# Side-chain replacements in a minibinder against a bacterial YdhG-like protein

The target was a bacterial YdhG-like domain-containing protein.

Target sequence: MPALDPRIDTYIANSAAFAQPILLHLRAVVHQACPDVAETIKWSKPFFLYQGMLCHMAAFKAHCIFGFWKGEELLAPADNKAGEAMGHFGRLTAVADLPAVDVLESYIWQAMALNAQK

Starting binder sequence: GRRLRRKMRRFLRAFRRAVAEGKLKEKYRELARLLAEAWAEAKRNGLINAEFEAFLSDAAELILASGSRAMLEAFYRFERMSVEELRREVRRLR

A model of the two together, with the target as the first chain:
């Protein structure tokens, strides 16, 4: 059974209409890639935990973000935005702005492996 | 109080400027020091209150949007540090 935190349900419901499908999609992909993932709210934002901090998502007025705690250590193609947004998938305004599900799962599995290291 | 509010504003302004200038990595020591100073002031004076929690939410929003892992790690660490540890960290980051 997935470990769902109702505070994240509330967070998604209170976000802007454009953001809700993005956050729902990200949440689903994270649980599919990482069935043992735990959820929490940290600093008023959704966080995902697997043997430590795994990834996070948030919604703002005009965009969403999704990022990894160890994002700089992931083997990412050059399609990530450069600069201070590196380790994230840029400004997300639709599900189509994200990489394909299999690419997202690959990033999630890499992040899980990094957390499992001693 | 008034001193804590000044420290909170100073951090938020400096962070926003560093993002706008593309100098977040270069400014890590300054930004981490300002954040640690705000935490130390809040903890020393027992001011972990609604105003400070609003600041933490604002700071977390900026840090997460920036993608800076170093600042997010600092943010997580400072929450767990004592006043003495935070003061030592401030000196180290000068």
């Amino acid at each position: 059974m997935p470990a769902l935190d109702p505070r994240i349900d509330t967070y998604i419901a209170n976000s802007a209409a454009f953001a809700q499908p993005i956050l729902l999609h990200l949440r689903a992909v994270v649980h599919q890639a990482c069935p043992d993932v735990a959820e929490t709210i940290k600093w008023s934002k959704p966080f995902f935990l697997y043997q430590g901090m795994l990834c996070h998502m948030a919604a703002f007025k005009a965009h969403c973000i999704f990022g990894f705690w160890k994002g700089e250590e992931l083997l990412a193609p050059a399609d990530n935005k450069a600069g201070e947004a590196m380790g994230h998938f840029g400004r997300l305004t639709a599900v189509a702005d994200l990489p394909a599900v299999d690419v997202l799962e690959s990033y999630i599995w890499q992040a899980m492996a990094l957390n499992a290291q001693k | 109080g008034r001193r804590l509010r000044r420290k909170m504003r100073r951090f938020l302004r400096a962070f926003r400027r560093a993002v706008a200038e593309g100098k977040l990595k270069e400014k890590y020591r300054e930004l981490a020091r300002l954040l640690a100073e705000a935490w130390a002031e809040a903890k020393r004076n027992g001011l972990i209150n609604a105003e400070f929690e609003a600041f933490l939410s604002d700071a977390a929003e900026l840090i997460l949007a920036s993608g800076s892992r170093a600042m997010l790690e600092a943010f997580y660490r400072f929450e767990r540090m004592s006043v003495e540890e935070l003061r030592r960290e401030v000196r180290r980051l000068r």

All structures and binding changes described here were predicted computationally, and none was confirmed by measurement.

## Helix 4 facing target G71 and W43

Design 1. For this binder, R69L was predicted to help binding. R69, on binder helix 4, had formed a salt bridge with target E73, whereas leucine rested against target G71. Elsewhere, binder E73 lost contact with target W69, and binder E79 lost its salt bridge to target K42. Glycine leaves the backbone exposed, so this patch may suit a nonpolar neighbour better than a long, charged one. The design became the current lead.

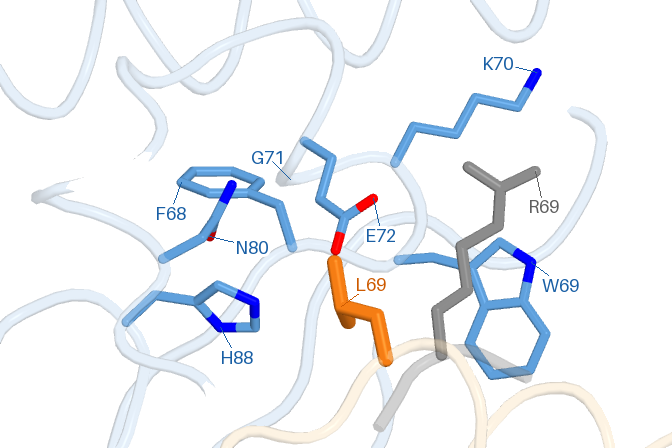
R69L near target W69, G71 and E72, with the old side chain in gray, the new one in orange and target residues in blue. Here and below, any dashes link polar atoms that lie close in one sampled model; a bond that most other predictions lack is treated as absent in the text.

Design 2. Variant L69F, modelled against the target, showed essentially no change in affinity. The ring kept the contact with target G71 and also reached E72, M86, G87 and H88. Either hydrophobic side chain apparently sufficed, and covering more surface brought no clear benefit. The current lead kept L69.

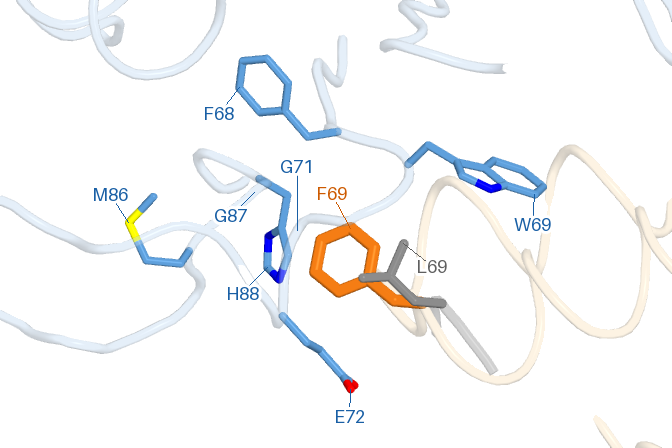
L69F with target G71, E72, M86, G87 and H88.

Design 3. Introducing F75M gave a large improvement in predicted binding. Both side chains lay against target W43 from helix 4, but their surroundings differed. Binder L56 gained contact with target W43, binder E61 with target K45 and binder L72 with target F47, while binder Y76 lost contact with W43. Flexible methionine may have fitted around the tryptophan better than a rigid ring, letting neighbouring residues settle. M75 was carried forward with L69.

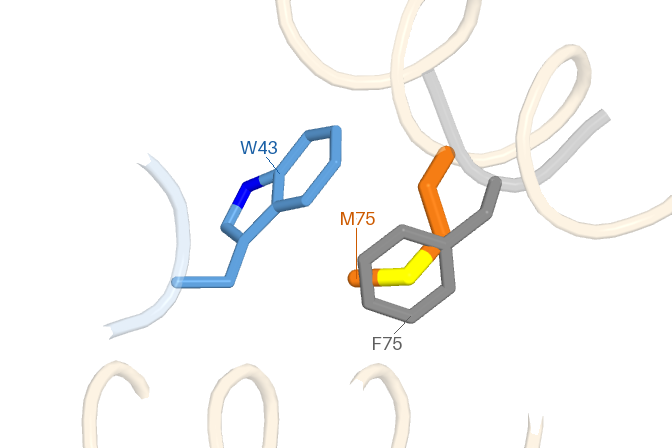
F75M beside target W43.

## Helices 3 and 4 around the target's W43 loop

Design 4. Binding was computed for L56P, which hurt it severely. L56, on binder helix 3, had touched target W43, but the proline variant could not be placed reliably on the target. Proline lacks the backbone NH needed for helical hydrogen bonding, so a distorted helix was a plausible cause. The replacement was dropped.

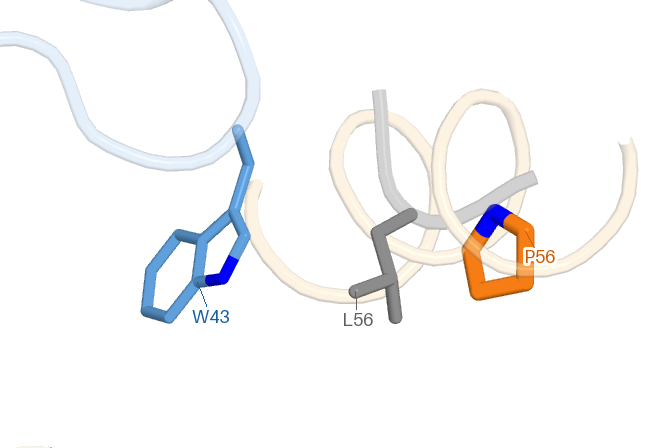
L56P near target W43, with the variant laid onto the earlier design's pose.

Design 5. In this binder, M75G was predicted to hinder binding greatly. Glycine hardly reached target W43, which methionine had covered. Binder E79 also lost its packing against W43, and binder E61 lost both its packing and its salt bridge with target K45. Removing the side chain probably left a gap and may have loosened helix 4. M75 stayed.

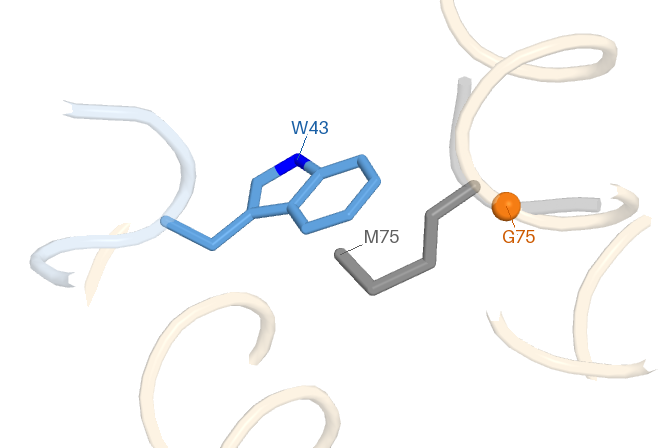
M75G next to target W43.

Design 6. Variant E79D showed a loss in predicted affinity. In the current lead, this helix 4 glutamate formed a salt bridge with target K42 and both touched and hydrogen-bonded to target W43. Aspartate preserved everything except the hydrogen bond. With the same charge but one methylene fewer, it seemed too short to serve both partners fully. E79 was retained.

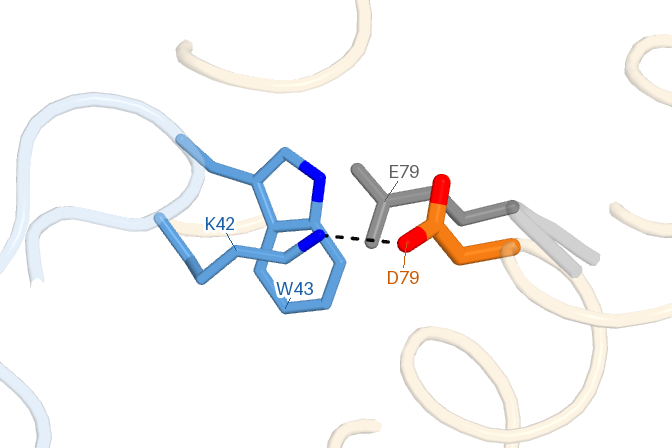
E79D with target K42 and W43.

Design 7. Introducing L56T produced no real shift in modelled binding. The smaller threonine only grazed target W43, while binder Y76 regained contact with that ring. Either the leucine contact was worth little or the tyrosine made up for it. The current lead was unchanged.

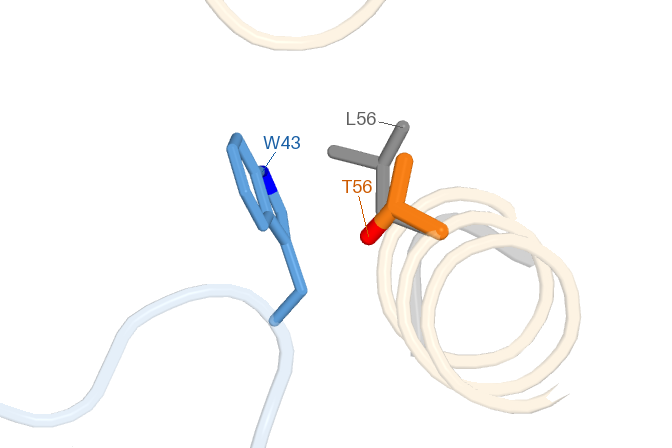
L56T alongside target W43.

## The target's strands and W69

Design 8. Binding was modelled for L64W, which weakened it sharply. From helix 3, leucine had met target K45, H56 and I65, and tryptophan added F47, M57, A58 and F60. However, binder E61 no longer lay against target K45, binder A65 left target F60, and binder E79 lost its hydrogen bond to target W43. The bulky ring probably made room for itself at the expense of the surrounding fit. L64 was kept.

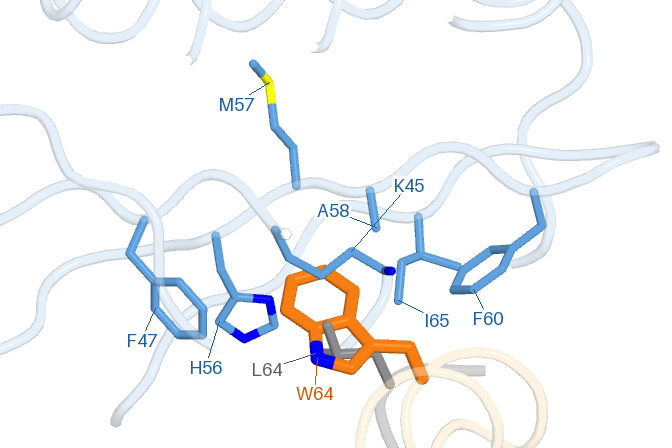
L64W among target K45, F47, H56, F60 and I65.

Design 9. For this binder, L72M was expected to hinder binding. L72, on helix 4, had touched target W43, F47, H56 and W69, and methionine kept only W69. The packing and salt bridge between binder E61 and target K45 also disappeared. An unbranched chain seemed to fill this aromatic site less well than the forked end of leucine, and it was not adopted.

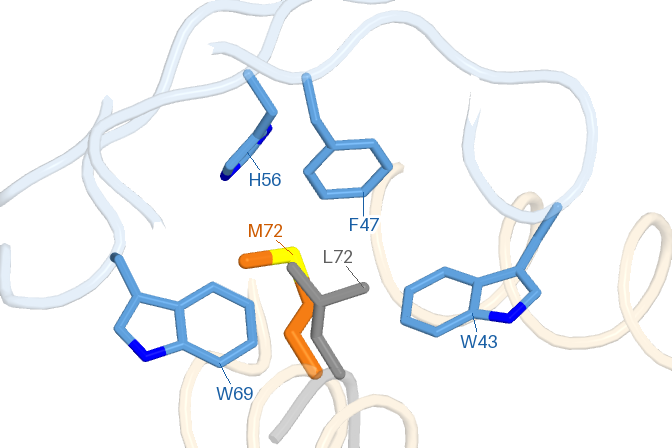
L72M with target W43, F47, H56 and W69.

Design 10. Variant L72I, modelled against the target, showed a large loss in affinity. Isoleucine still met target W43 and F47 but missed H56 and W69, and the hydrogen bond from binder E79 to target W43 was lost. Because the two side chains are isomers, the result pointed to shape: isoleucine branches closer to the backbone and places its bulk differently. L72 remained.

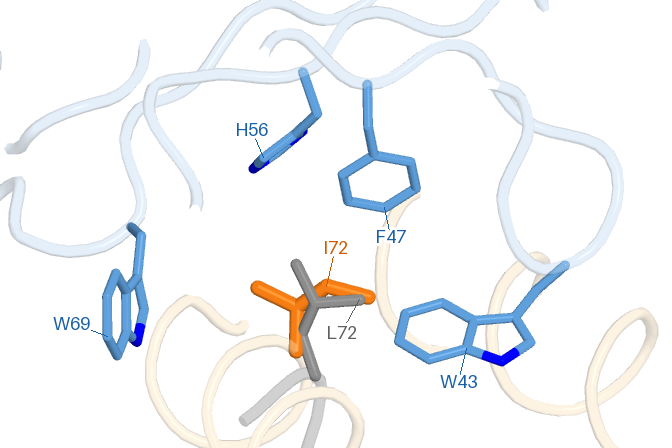
L72I amid target W43, F47, H56 and W69.

Design 11. Introducing Y76D brought an improvement in computed binding. The helix 4 tyrosine had leaned on target K42, M53 and W69. Aspartate gave up M53, touched W43 and W69, and formed a salt bridge with K42, although binder E79 lost its packing against target W43. A second carboxylate near the lysine was plausibly worth more than the aromatic surface it replaced. The current lead now carried L69, M75 and D76.

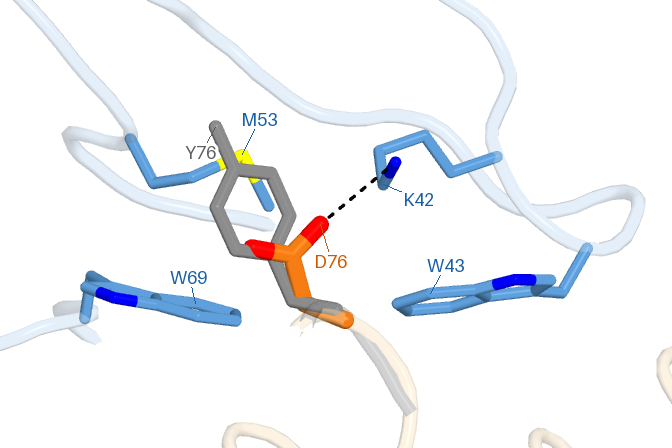
Y76D with target K42, W43, M53 and W69.

## The binder's connecting loop and its flanking helices

Design 12. Binding was predicted for G67S, which neither helped nor hurt appreciably. G67, in the loop between binder helices 3 and 4, had only brushed target M86, and serine contacted target H88. A small polar contact here appeared to matter little, so the current lead kept glycine.

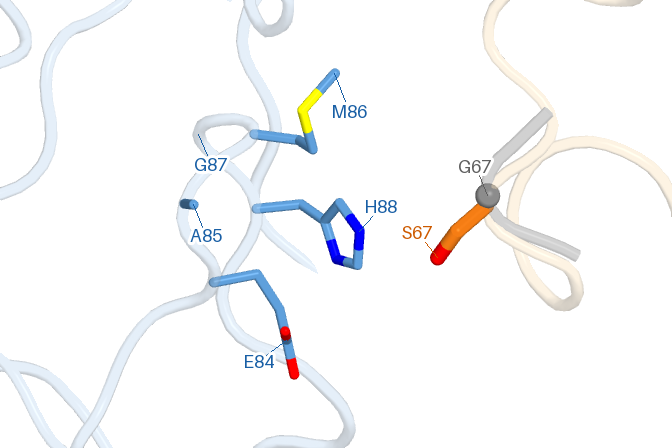
G67S near target M86, G87 and H88.

Design 13. In this binder, A60L was predicted to hinder binding severely. The helix 3 alanine had sat against target W43, and leucine extended to K45 and F47 as well. Target K45 in turn lost its contacts with binder E61 and L64, including the salt bridge to E61. The position seemed to have room for a methyl group, with the larger side chain crowding the lysine away from its partners. A60 stayed.

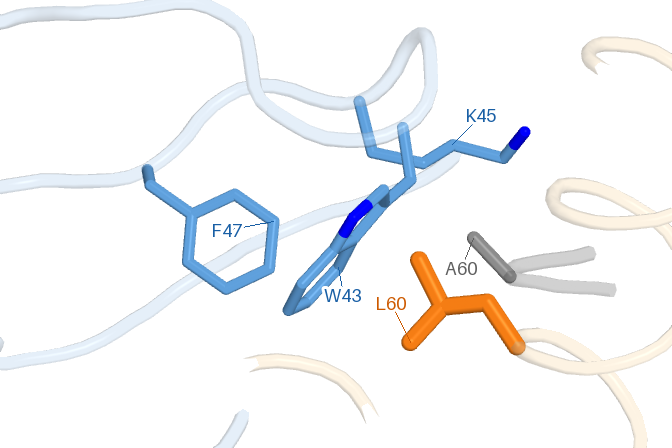
A60L with target W43, K45 and F47.

Design 14. Variant L72F showed a large loss in computed affinity. Phenylalanine kept the current lead's contacts with target W43, F47 and W69 and added M53. Meanwhile, binder E61 lost its packing and salt bridge with target K45, and binder L69 came away from target G71. The ring was probably too large to fit without shifting the binder, and the design was set aside.

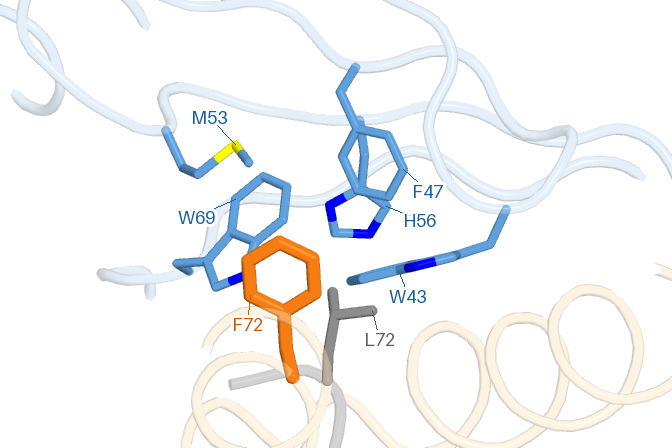
L72F among target W43, F47, M53 and W69.

Design 15. Introducing L72D led to a steep decline in predicted binding. Leucine had nestled among target W43, F47 and W69, but the aspartate variant gave no dependable bound arrangement from which to read contacts. A likely reason was the cost of stripping water from a carboxylate to bury it among aromatic rings. L72 was again retained.

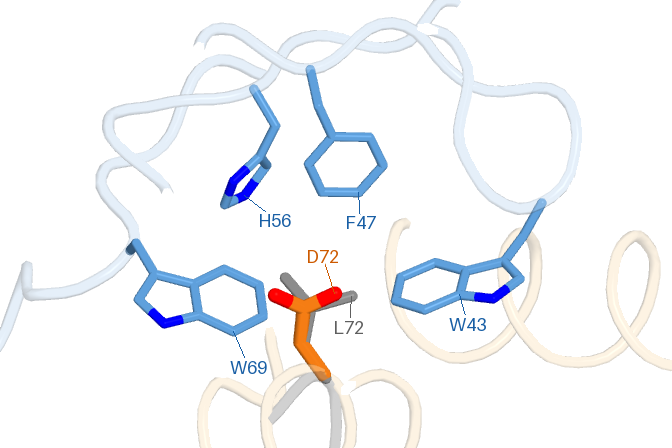
L72D superimposed on the earlier design's pose, with target W43, F47, H56 and W69.

Design 16. Binding was computed for L56I, which hurt it. Isoleucine touched target W43 as leucine had, but the salt bridge from binder E61 to target K45 was lost. Branching near the backbone was not a sufficient explanation, because threonine shares that feature and had been tolerated in an earlier lead. The lost bridge may have contributed, though the contacts did not show why it broke. L56 was kept.

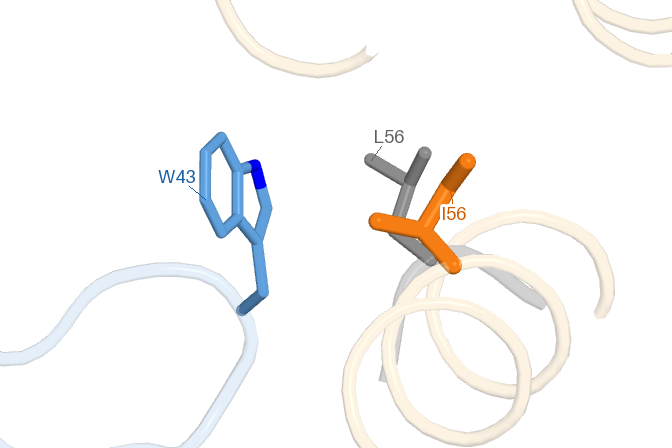
L56I beside target W43.

Design 17. For this binder, M75F was predicted to hinder binding greatly. The restored phenylalanine still met target W43, but binder L56 lost that residue and binder L72 lost target F47. Both contacts had appeared with methionine in design 3, which supported the idea that a ring here kept its neighbours from seating. The current lead retained M75.

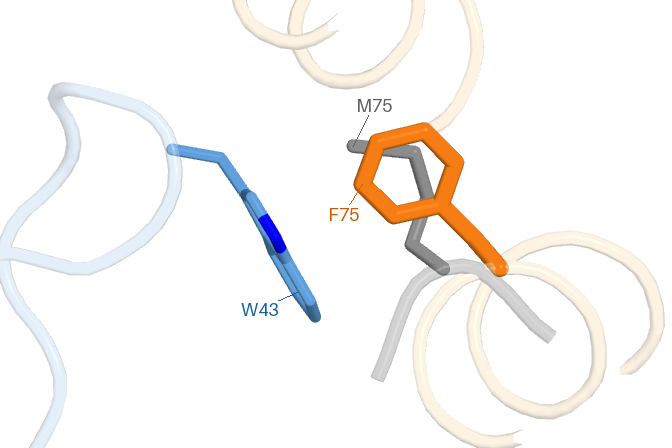
M75F next to target W43.

Design 18. Variant L64Y, modelled against the target, showed a large drop in affinity. Tyrosine kept target K45, H56 and I65, added F60 and M86, and hydrogen-bonded to H56. Binder L72 also gained target M86, but binder L56 lost target W43, and binder E61 lost its packing against target K45 and F60. As with tryptophan, a large aromatic seemed to disturb more than its new contacts repaid. L64 stayed.

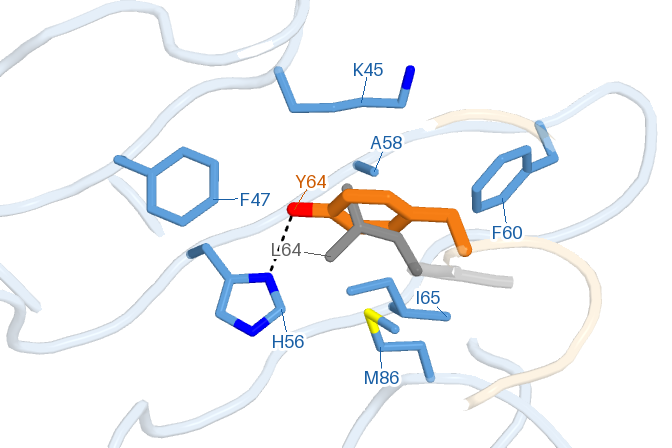
L64Y with target K45, H56, F60, I65 and M86.

Design 19. Introducing G67F gave no appreciable shift in predicted binding. Where glycine had scarcely met target M86, phenylalanine lay against target I65, H88 and G90. Together with the serine result, this suggested that the loop position had room for a side chain but gained little from one. The replacement was not carried forward.

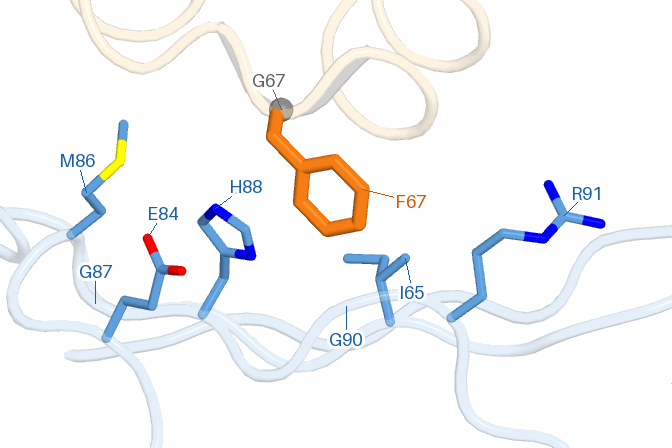
G67F near target I65, M86, H88 and G90.

## The interface as a whole

The best design overall was design 11, which combined R69L, F75M and Y76D. It was predicted to bind far better than the starting binder, and its interface was modelled with confidence.

Final binder sequence: GRRLRRKMRRFLRAFRRAVAEGKLKEKYRELARLLAEAWAEAKRNGLINAEFEAFLSDAAELILASGSLAMLEAMDRFERMSVEELRREVRRLR

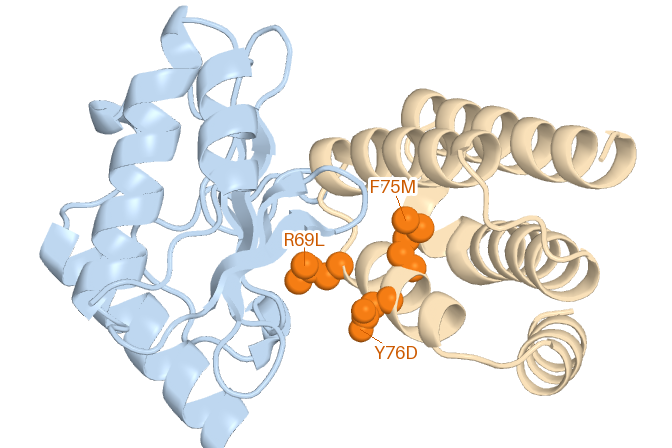
The whole final complex, with the target in pale blue, the binder in pale orange and the side chains that differ from the start as orange spheres.

The predictions favored a closely fitted nonpolar surface on binder helices 3 and 4, gathered around target W43. Against that tryptophan, binder position 75 did best with flexible methionine and position 60 with small alanine. Position 72 preferred leucine to every alternative tried among target W43, F47 and W69. Leucine also suited position 64, against target K45, H56 and I65, and position 56, where threonine was tolerated too.

Around this core, the predictions favored acidic side chains facing the target's lysines. Binder D76 and E79 paired with target K42, with the longer glutamate also hydrogen-bonding to target W43. Binder E61 paired with target K45, and their contact was disturbed in many poorer designs, although E61 itself was never replaced. Binder position 69 did better with leucine than arginine and accepted phenylalanine, while loop position 67 was indifferent to the replacements tried.

The predictions argued against aromatic rings at binder positions 64, 72 and 75, extra bulk at 60, proline or isoleucine at 56, glycine at 75, and a negative charge or altered branching at 72. They favored side chains that fitted while leaving their neighbours in place over larger ones that simply touched more of the target.